# Substitutions in a minibinder against UPF0738 protein A6K24_07015

The target was the UPF0738 protein A6K24_07015 from Metabacillus. Its site combined strands bearing hydrophobic side chains with neighbouring helices and loops.

Target sequence: MNKRVELTKAMIDNNSLILHPESNSIEMQGLQAKGQMLVDSDQLAFIYILETADEFVYAGLPHTIWTELREAKDKGLKVILQIKEQNLELVELFDELDYLLENIKGNANYGEEMEKKVVELFSLT

Starting minibinder, 66 residues: KYLMDLSLYGIFRLMPIEVNGEEVLVIVAFDPDERNYVVQTADGDREVTIDTEDFDEAVERAKEEL

Predicted structure:
């Protein structure tokens, strides 16, 4: 069974982008960053893949935090998932995001609304 | 099971599809070398390879083949 969590809270703190889940339904124990991303065009979100020993966890990066995400990418910041007082670095996130941004621009298979939103919020020309 | 290595694919979209009357979350990924689609269930348990370059055809055939 796969899980979905939404990372709806984003803030830049010195040299890191700190992300928090919207709900308290996920625990850090056993959670590892997989370094892979994909797209949820229906919810206008990027997805970062996390895993435990038994399942994958799909962490949503909804368009509502893309302004902070873009600033952090432009500054080369670390991205940290914080649950309570525990931190997990989301490795490879900006490398994976760069690849996704290249693939979405001009590609109707990602959905017209997703393409428009990506172009708008990441200022792609 | 395990997830496919997404770095090998040109399009990879997480989306729900209907399989046998139930909603199943899948990853739809285009293989640029083979020029076909791989559709894998999000739990990593099942996958199919669909010999087409048409995204909509790949999604529809995955509903029947998974």
């Amino acid at each position: 069974m796969n899980k979905r969590v939404e990372l709806t809270k984003a803030m830049i703190d010195n040299n890191s982008l700190i992300l928090h889940p919207e709900s308290n339904s996920i625990e850090m124990q056993g959670l590892q960053a997989k370094g892979q991303m994909l797209v949820d065009s229906d919810q206008l979100a990027f997805i970062y893949i996390l895993e435990t020993a038994d399942e994958f966890v799909y962490a949503g990066l909804p368009h509502t935090i893309w302004t902070e995400l873009r600033e952090a990418k432009d500054k080369g910041l670390k991205v940290i998932l914080q649950i309570k007082e525990q931190n997990l670095e989301l490795v490879e996130l900006f490398d994976e995001l760069d690849y996704l941004l290249e693939n979405i621009k001009g590609n109707a298979n990602y959905g017209e609304e997703m393409e428009k939103k990506v172009v708008e919020l990441f200022s792609l020309t | 099971k395990y997830l496919m290595d997404l770095s090998l694919y040109g399009i990879f979209r997480l989306m729900p599809i209907e399989v046998n009357g139930e909603e199943v979350l899948v990853i739809v990924a285009f293989d640029p070398d083979e020029r076909n689609y791989v559709v894998q269930t999000a739990d990593g348990d099942r996958e199919v390879t669909i010999d087409t370059e048409d995204f909509d055809e790949a999604v529809e055939r995955a509903k029947e083949e998974l």

In the starting model, the binder's first strand paired with the backbone of target V39, while binder L6, F12, L14 and I27 gathered around target L38. All structures and binding effects here were computed, and none was measured. Each variant was made by substitution in the best binder so far, called the baseline.

1. With R13S and L25V, the binder was predicted to hold the target about as tightly as the baseline. Serine gave up arginine's salt bridge to target D42, hydrogen bond to target N109 and packing on target S41 and Y110, while binder position 25 stayed peripheral. These losses did not explain the tie, and neither substitution was kept.

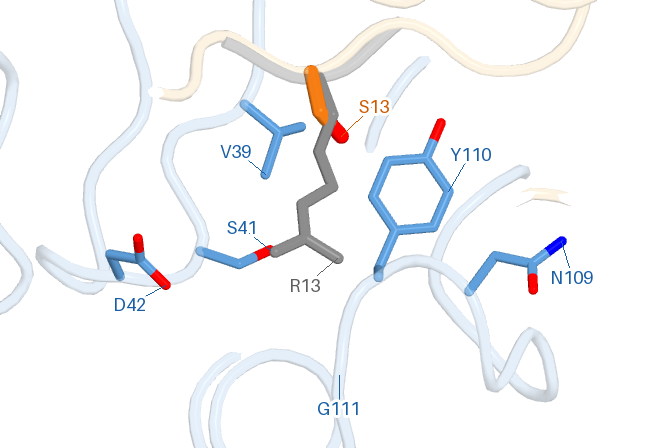
R13S near target S41, D42, N109 and Y110, with the old side chain gray, the new one orange and target residues blue. In every panel, a dashed line is a polar contact in that particular model; some don't hold up in repeat predictions, and the text doesn't count them.

2. Following A42W, predicted binding was reduced. The loop alanine had rested against target N2 and Y58, hydrogen-bonding to the latter through its backbone. Tryptophan could not be placed reliably, so crowding was only a possible explanation.

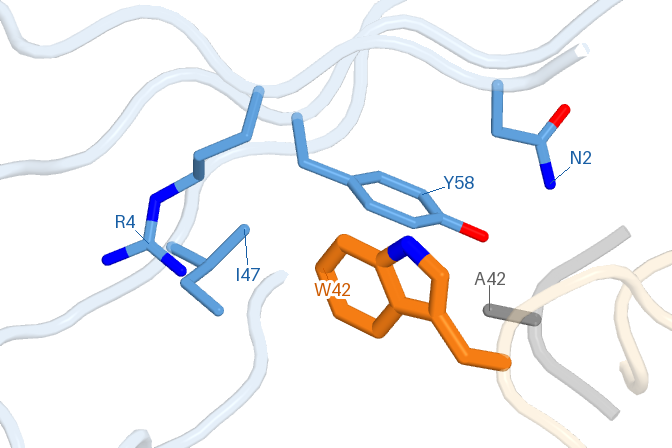
A42W beside target N2, R4, I47 and Y58.

3. The short version for I11F was likely better binding. Both side chains lay against target N109 and Y110, but an aromatic ring may have covered that amide and tyrosine surface more fully. Although some contacts elsewhere disappeared, including binder F12's backbone pairing with target V39, this variant became the baseline.

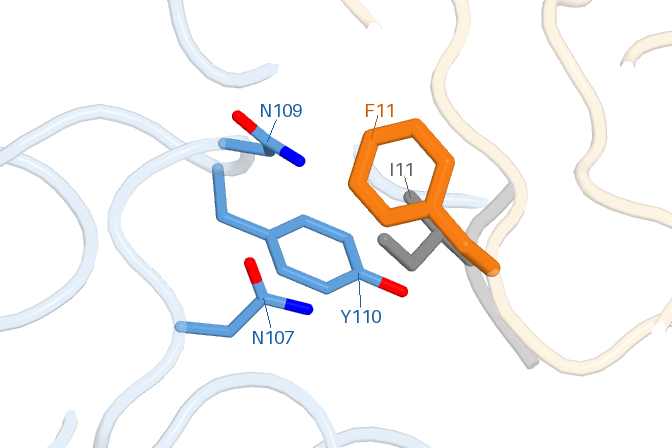
I11F beside target N107, N109 and Y110.

4. Against the baseline, G10A was predicted to leave binding about the same. Glycine's backbone had hydrogen-bonded to target N103, whereas alanine only grazed target Y99, N103 and Y110. The added methyl apparently found little to grip, and glycine stayed.

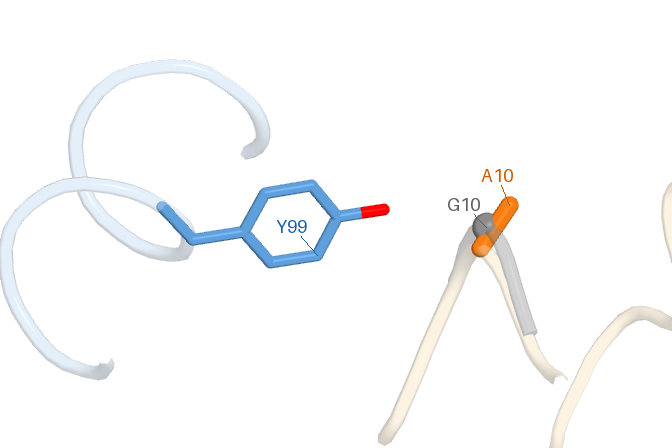
G10A near target Y99.

5. The I27M variant was a far weaker binder in the prediction. This second-strand position still touched target L38, but binder L3, L6 and L14 lost their respective contacts with target K34, Q36 and I47. Replacing branched isoleucine with longer, flexible methionine may have unsettled the surrounding hydrophobic cluster.

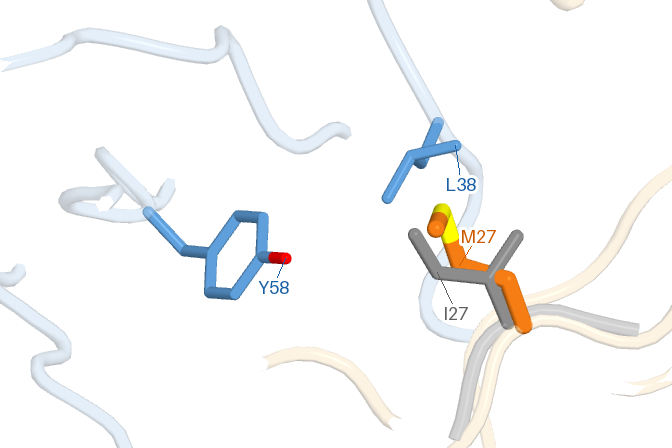
I27M with target L38 and Y58.

6. With F11S and I27V together, modelled binding suffered. Serine hydrogen-bonded to target N109 and still touched target Y110, but lacked the ring's broad surface. Valine kept the contact with target L38, while binder F55 lost target N109. Either reduction in side-chain size could have been responsible.

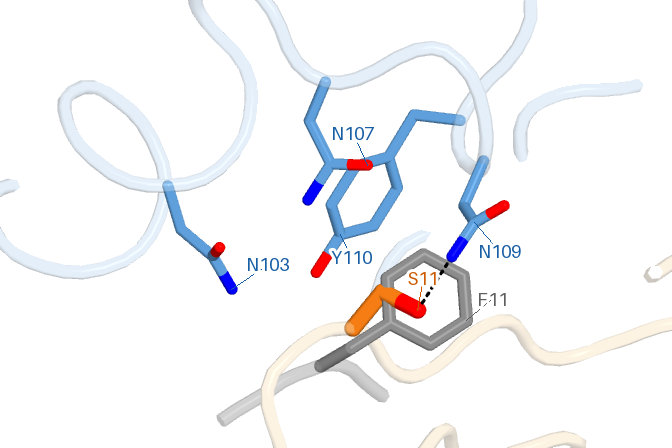
F11S among target N103, N107, N109 and Y110.

7. With L6D, the binder was expected to hold the target more loosely. Leucine had packed from its loop against target Q36 and L38. Aspartate surrendered that packing and brought a negative charge close to target E96, so lost hydrophobic contact and repulsion probably both contributed.

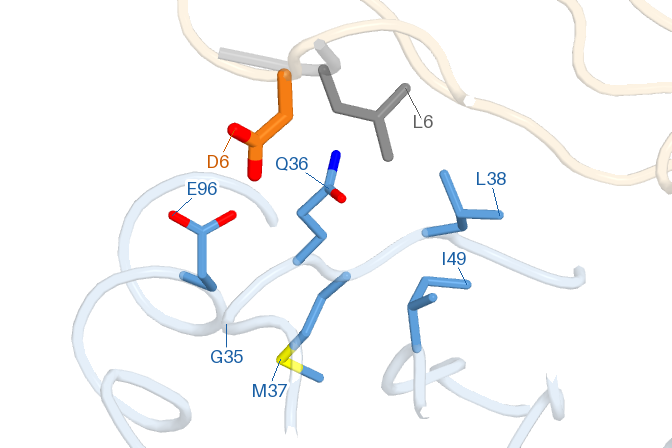
L6D near target Q36, L38, I49 and E96.

8. Following P16M, computed binding was essentially unaltered. Proline had only brushed target D42, and methionine made no lasting contact with the target. This part of the first strand seemed to contribute little directly, and proline was retained.

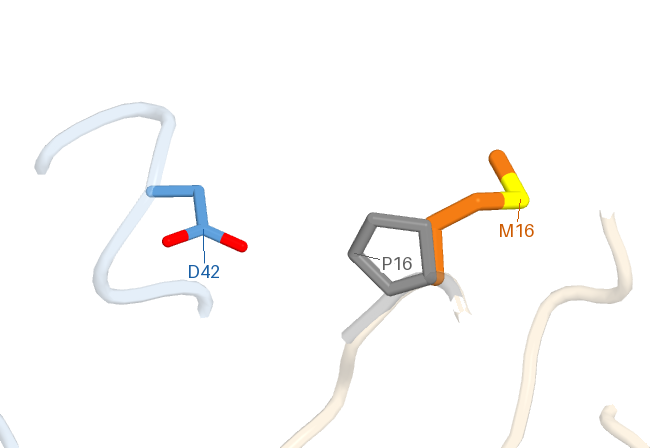
P16M near target D42.

9. For I27V with A42L, the forecast was likely worse binding. Valine still met target L38, and leucine preserved alanine's contacts with target N2 and Y58. However, binder L14 traded target L38 for target D40, plausibly a poorer partner for a hydrophobic side chain. Neither substitution could be blamed individually.

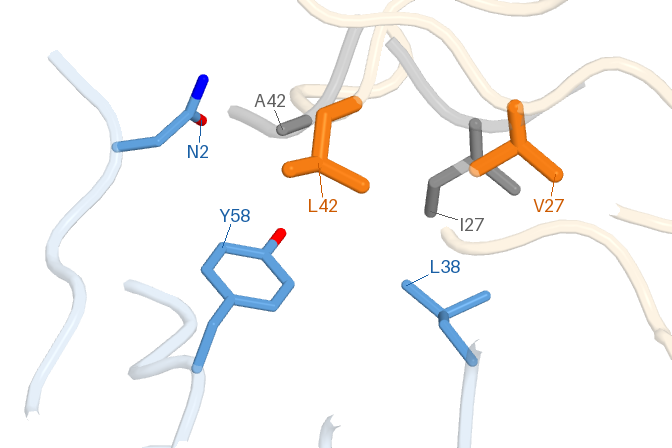
A42L and I27V with target N2, L38 and Y58.

10. Against the baseline, L6F with F55Y was predicted to make little difference. Phenylalanine added target M37 and I49 to leucine's contacts, and tyrosine in the binder's helix stayed against target N109. Binder L3 and L14 lost target K34 and I47 respectively, perhaps cancelling the gains. The pair was not kept.

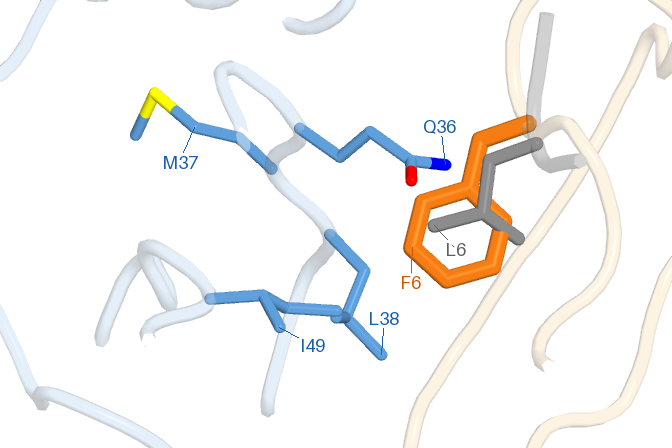
L6F against target Q36, M37, L38 and I49.

11. The D43V variant was modelled as roughly equivalent to the baseline. The loop aspartate had packed against target M1, whereas valine merely skimmed target F56. Its hydrophobic surface apparently found no useful partner, and aspartate stayed.

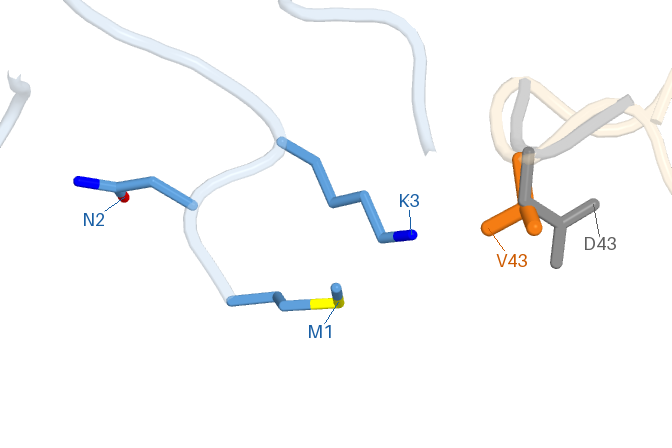
D43V near target M1, N2 and K3.

12. When F12Y and A42M were combined, predicted binding suffered. Tyrosine retained phenylalanine's packing on target L38, Y99 and L100, while methionine kept target Y58 but lost target N2. Binder L14 again shifted from target L38 to D40. Added bulk at either position might have displaced the strand.

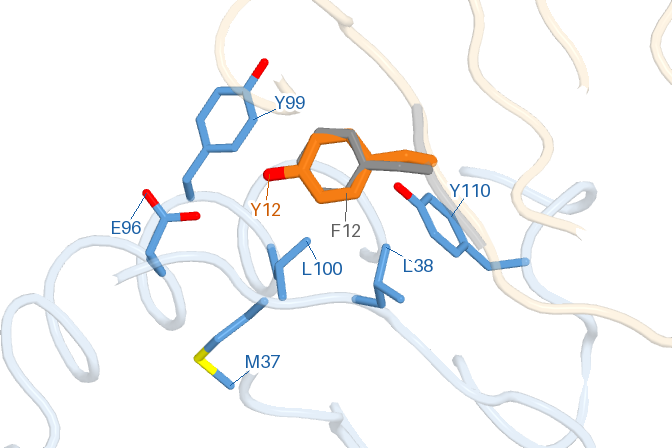
F12Y among target L38, Y99, L100 and Y110.

13. With K1R, the binder was predicted to hold the target more tightly. Lysine had scarcely reached target D54. Arginine formed a salt bridge with target E51, packed on target E51, E55 and F56, and hydrogen-bonded to the backbones of target T52, A53 and D54. Its guanidinium group, able to donate hydrogen bonds across a broad plane, probably suited this acidic turn. K1R joined the baseline.

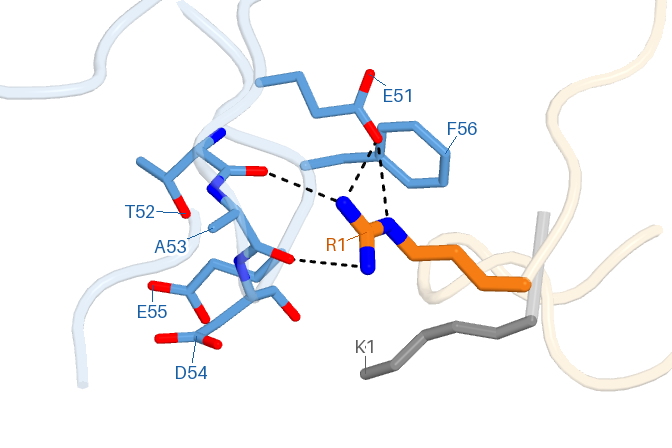
K1R beside target residues E51 through F56.

14. Following G10E and F12V, predicted binding was greatly enhanced. Glutamate, like glycine, made only glancing contact. Valine kept target L38, relinquished the ring's packing on target Y99 and L100, and restored backbone pairing with target V39, while binder I27 gained target Y58. A small, strand-favoring side chain may have let the strands settle together, although neither substitution was tested alone. Both were carried forward.

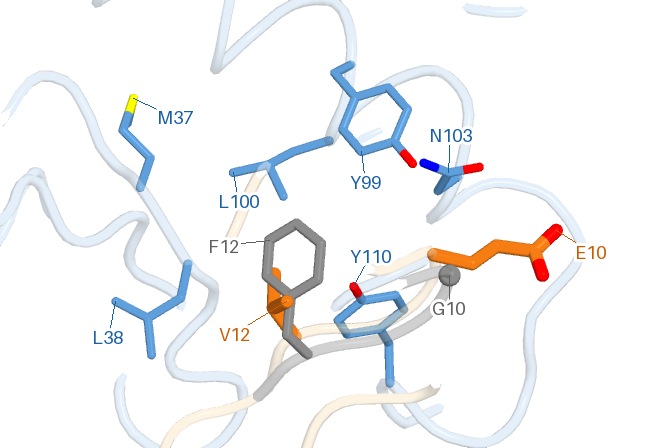
F12V and G10E with target L38, Y99, L100, N103 and Y110.

15. The short version for D43Q was likely no change in predicted binding. Glutamine lay against target M1 just as aspartate had, though binder I27 lost target Y58. As with valine earlier, removing the charge seemed unimportant, and the baseline stood.

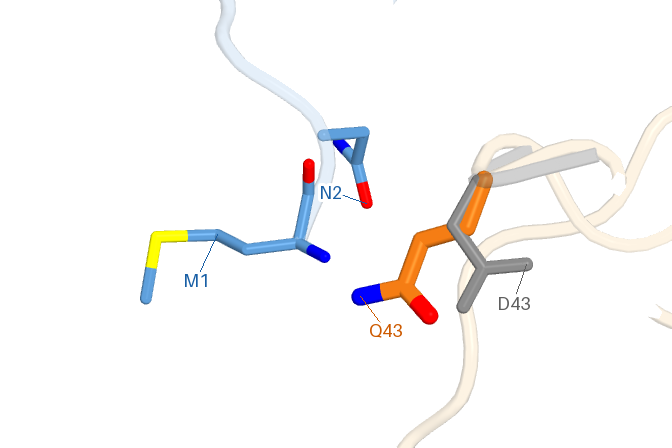
D43Q beside target M1 and N2.

16. Against the baseline, R13T with I27V was predicted to give a far poorer binder. Threonine replaced arginine's contacts with target S41, D42, N109 and Y110 by a hydrogen bond to the backbone of target V39. Valine kept target L38 but lost target Y58. Losing the salt bridge may have mattered, but the earlier R13S variant had tolerated that, so valine or the altered background could also have been responsible.

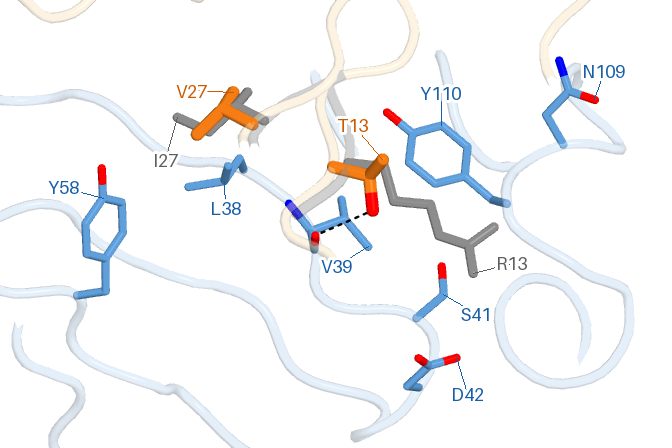
R13T and I27V with target L38, V39, D42, Y58 and Y110.

17. The Y9Q variant was computed to bind about as well as the baseline. This loop residue hydrogen-bonded to target Y99 through its backbone both before and after, which probably explained why the side chain mattered little. Tyrosine was retained.

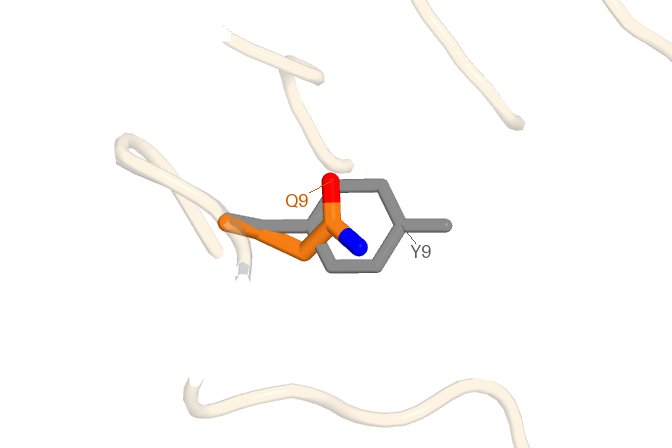
Y9Q, with no target residue near enough to be drawn.

18. As for F11Y, modelled binding suffered. Tyrosine preserved the packing on target N109 and Y110 and added a hydrogen bond to the backbone of target N109. Elsewhere, binder I27 lost target Y58 and binder D43 lost target M1. The local contacts did not explain the decline, though accommodating the hydroxyl may have shifted the binder.

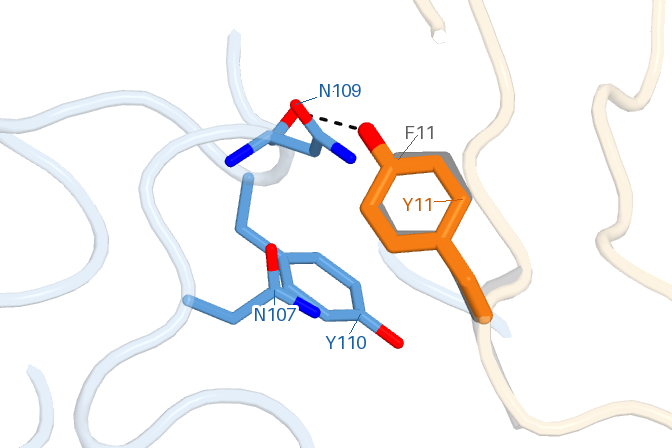
F11Y beside target N107, N109 and Y110.

19. With V12I, the binder was predicted to hold the target more loosely. Isoleucine kept valine's contacts and also reached target L100. Despite other gains, binder L14 lost target Y58, binder A42 lost target N2, and binder M4 lost its hydrogen bond to target Q36. Even one extra carbon seemed enough to change how the strand sat.

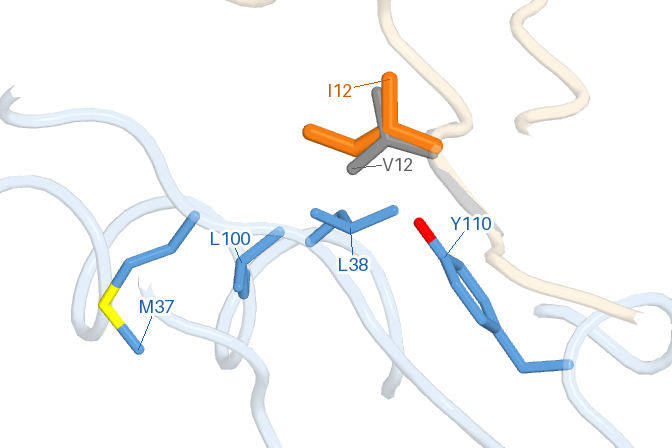
V12I among target M37, L38, L100 and Y110.

The best design was variant 14, which carried K1R, G10E, I11F and F12V. It was predicted to bind far better than the start, with a confidently modelled interface.

Final sequence: RYLMDLSLYEFVRLMPIEVNGEEVLVIVAFDPDERNYVVQTADGDREVTIDTEDFDEAVERAKEEL

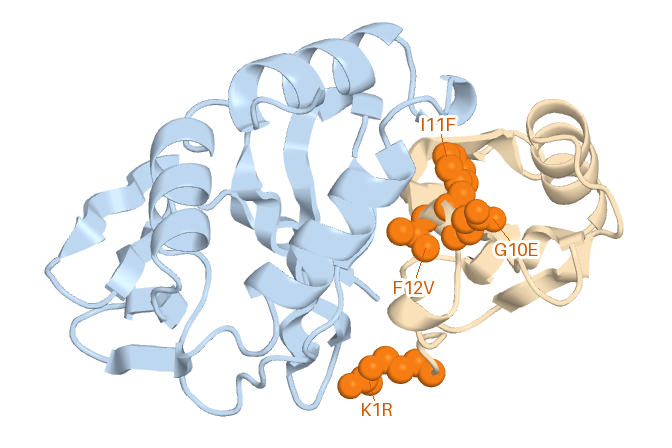
The final complex, with the target pale blue, the binder pale orange and side chains differing from the start as orange spheres.

The predictions favored a binder strand paired with target V39 through binder V12 and L14, with those residues and binder L6 and I27 surrounding target L38. Binder position 12 did best with compact valine, seen only alongside E10. Position 6 suited a hydrophobic side chain, and position 27 suited isoleucine. Around that core, the models favored arginine at binder position 1 for the acidic turn near target E51, phenylalanine at 11 against target N109 and Y110, and small alanine at 42 beside target Y58. Binder R13 supplied a salt bridge to target D42, though the evidence that it was needed was mixed.

The predictions disfavored aspartate at binder position 6, tyrosine at 11, isoleucine in place of valine at 12, and especially methionine at 27. Every variant with valine at 27 or a larger residue at 42 also fared worse, although among these only A42W was tested alone. The single substitutions at binder positions 9, 10, 16 and 43 made little predicted difference.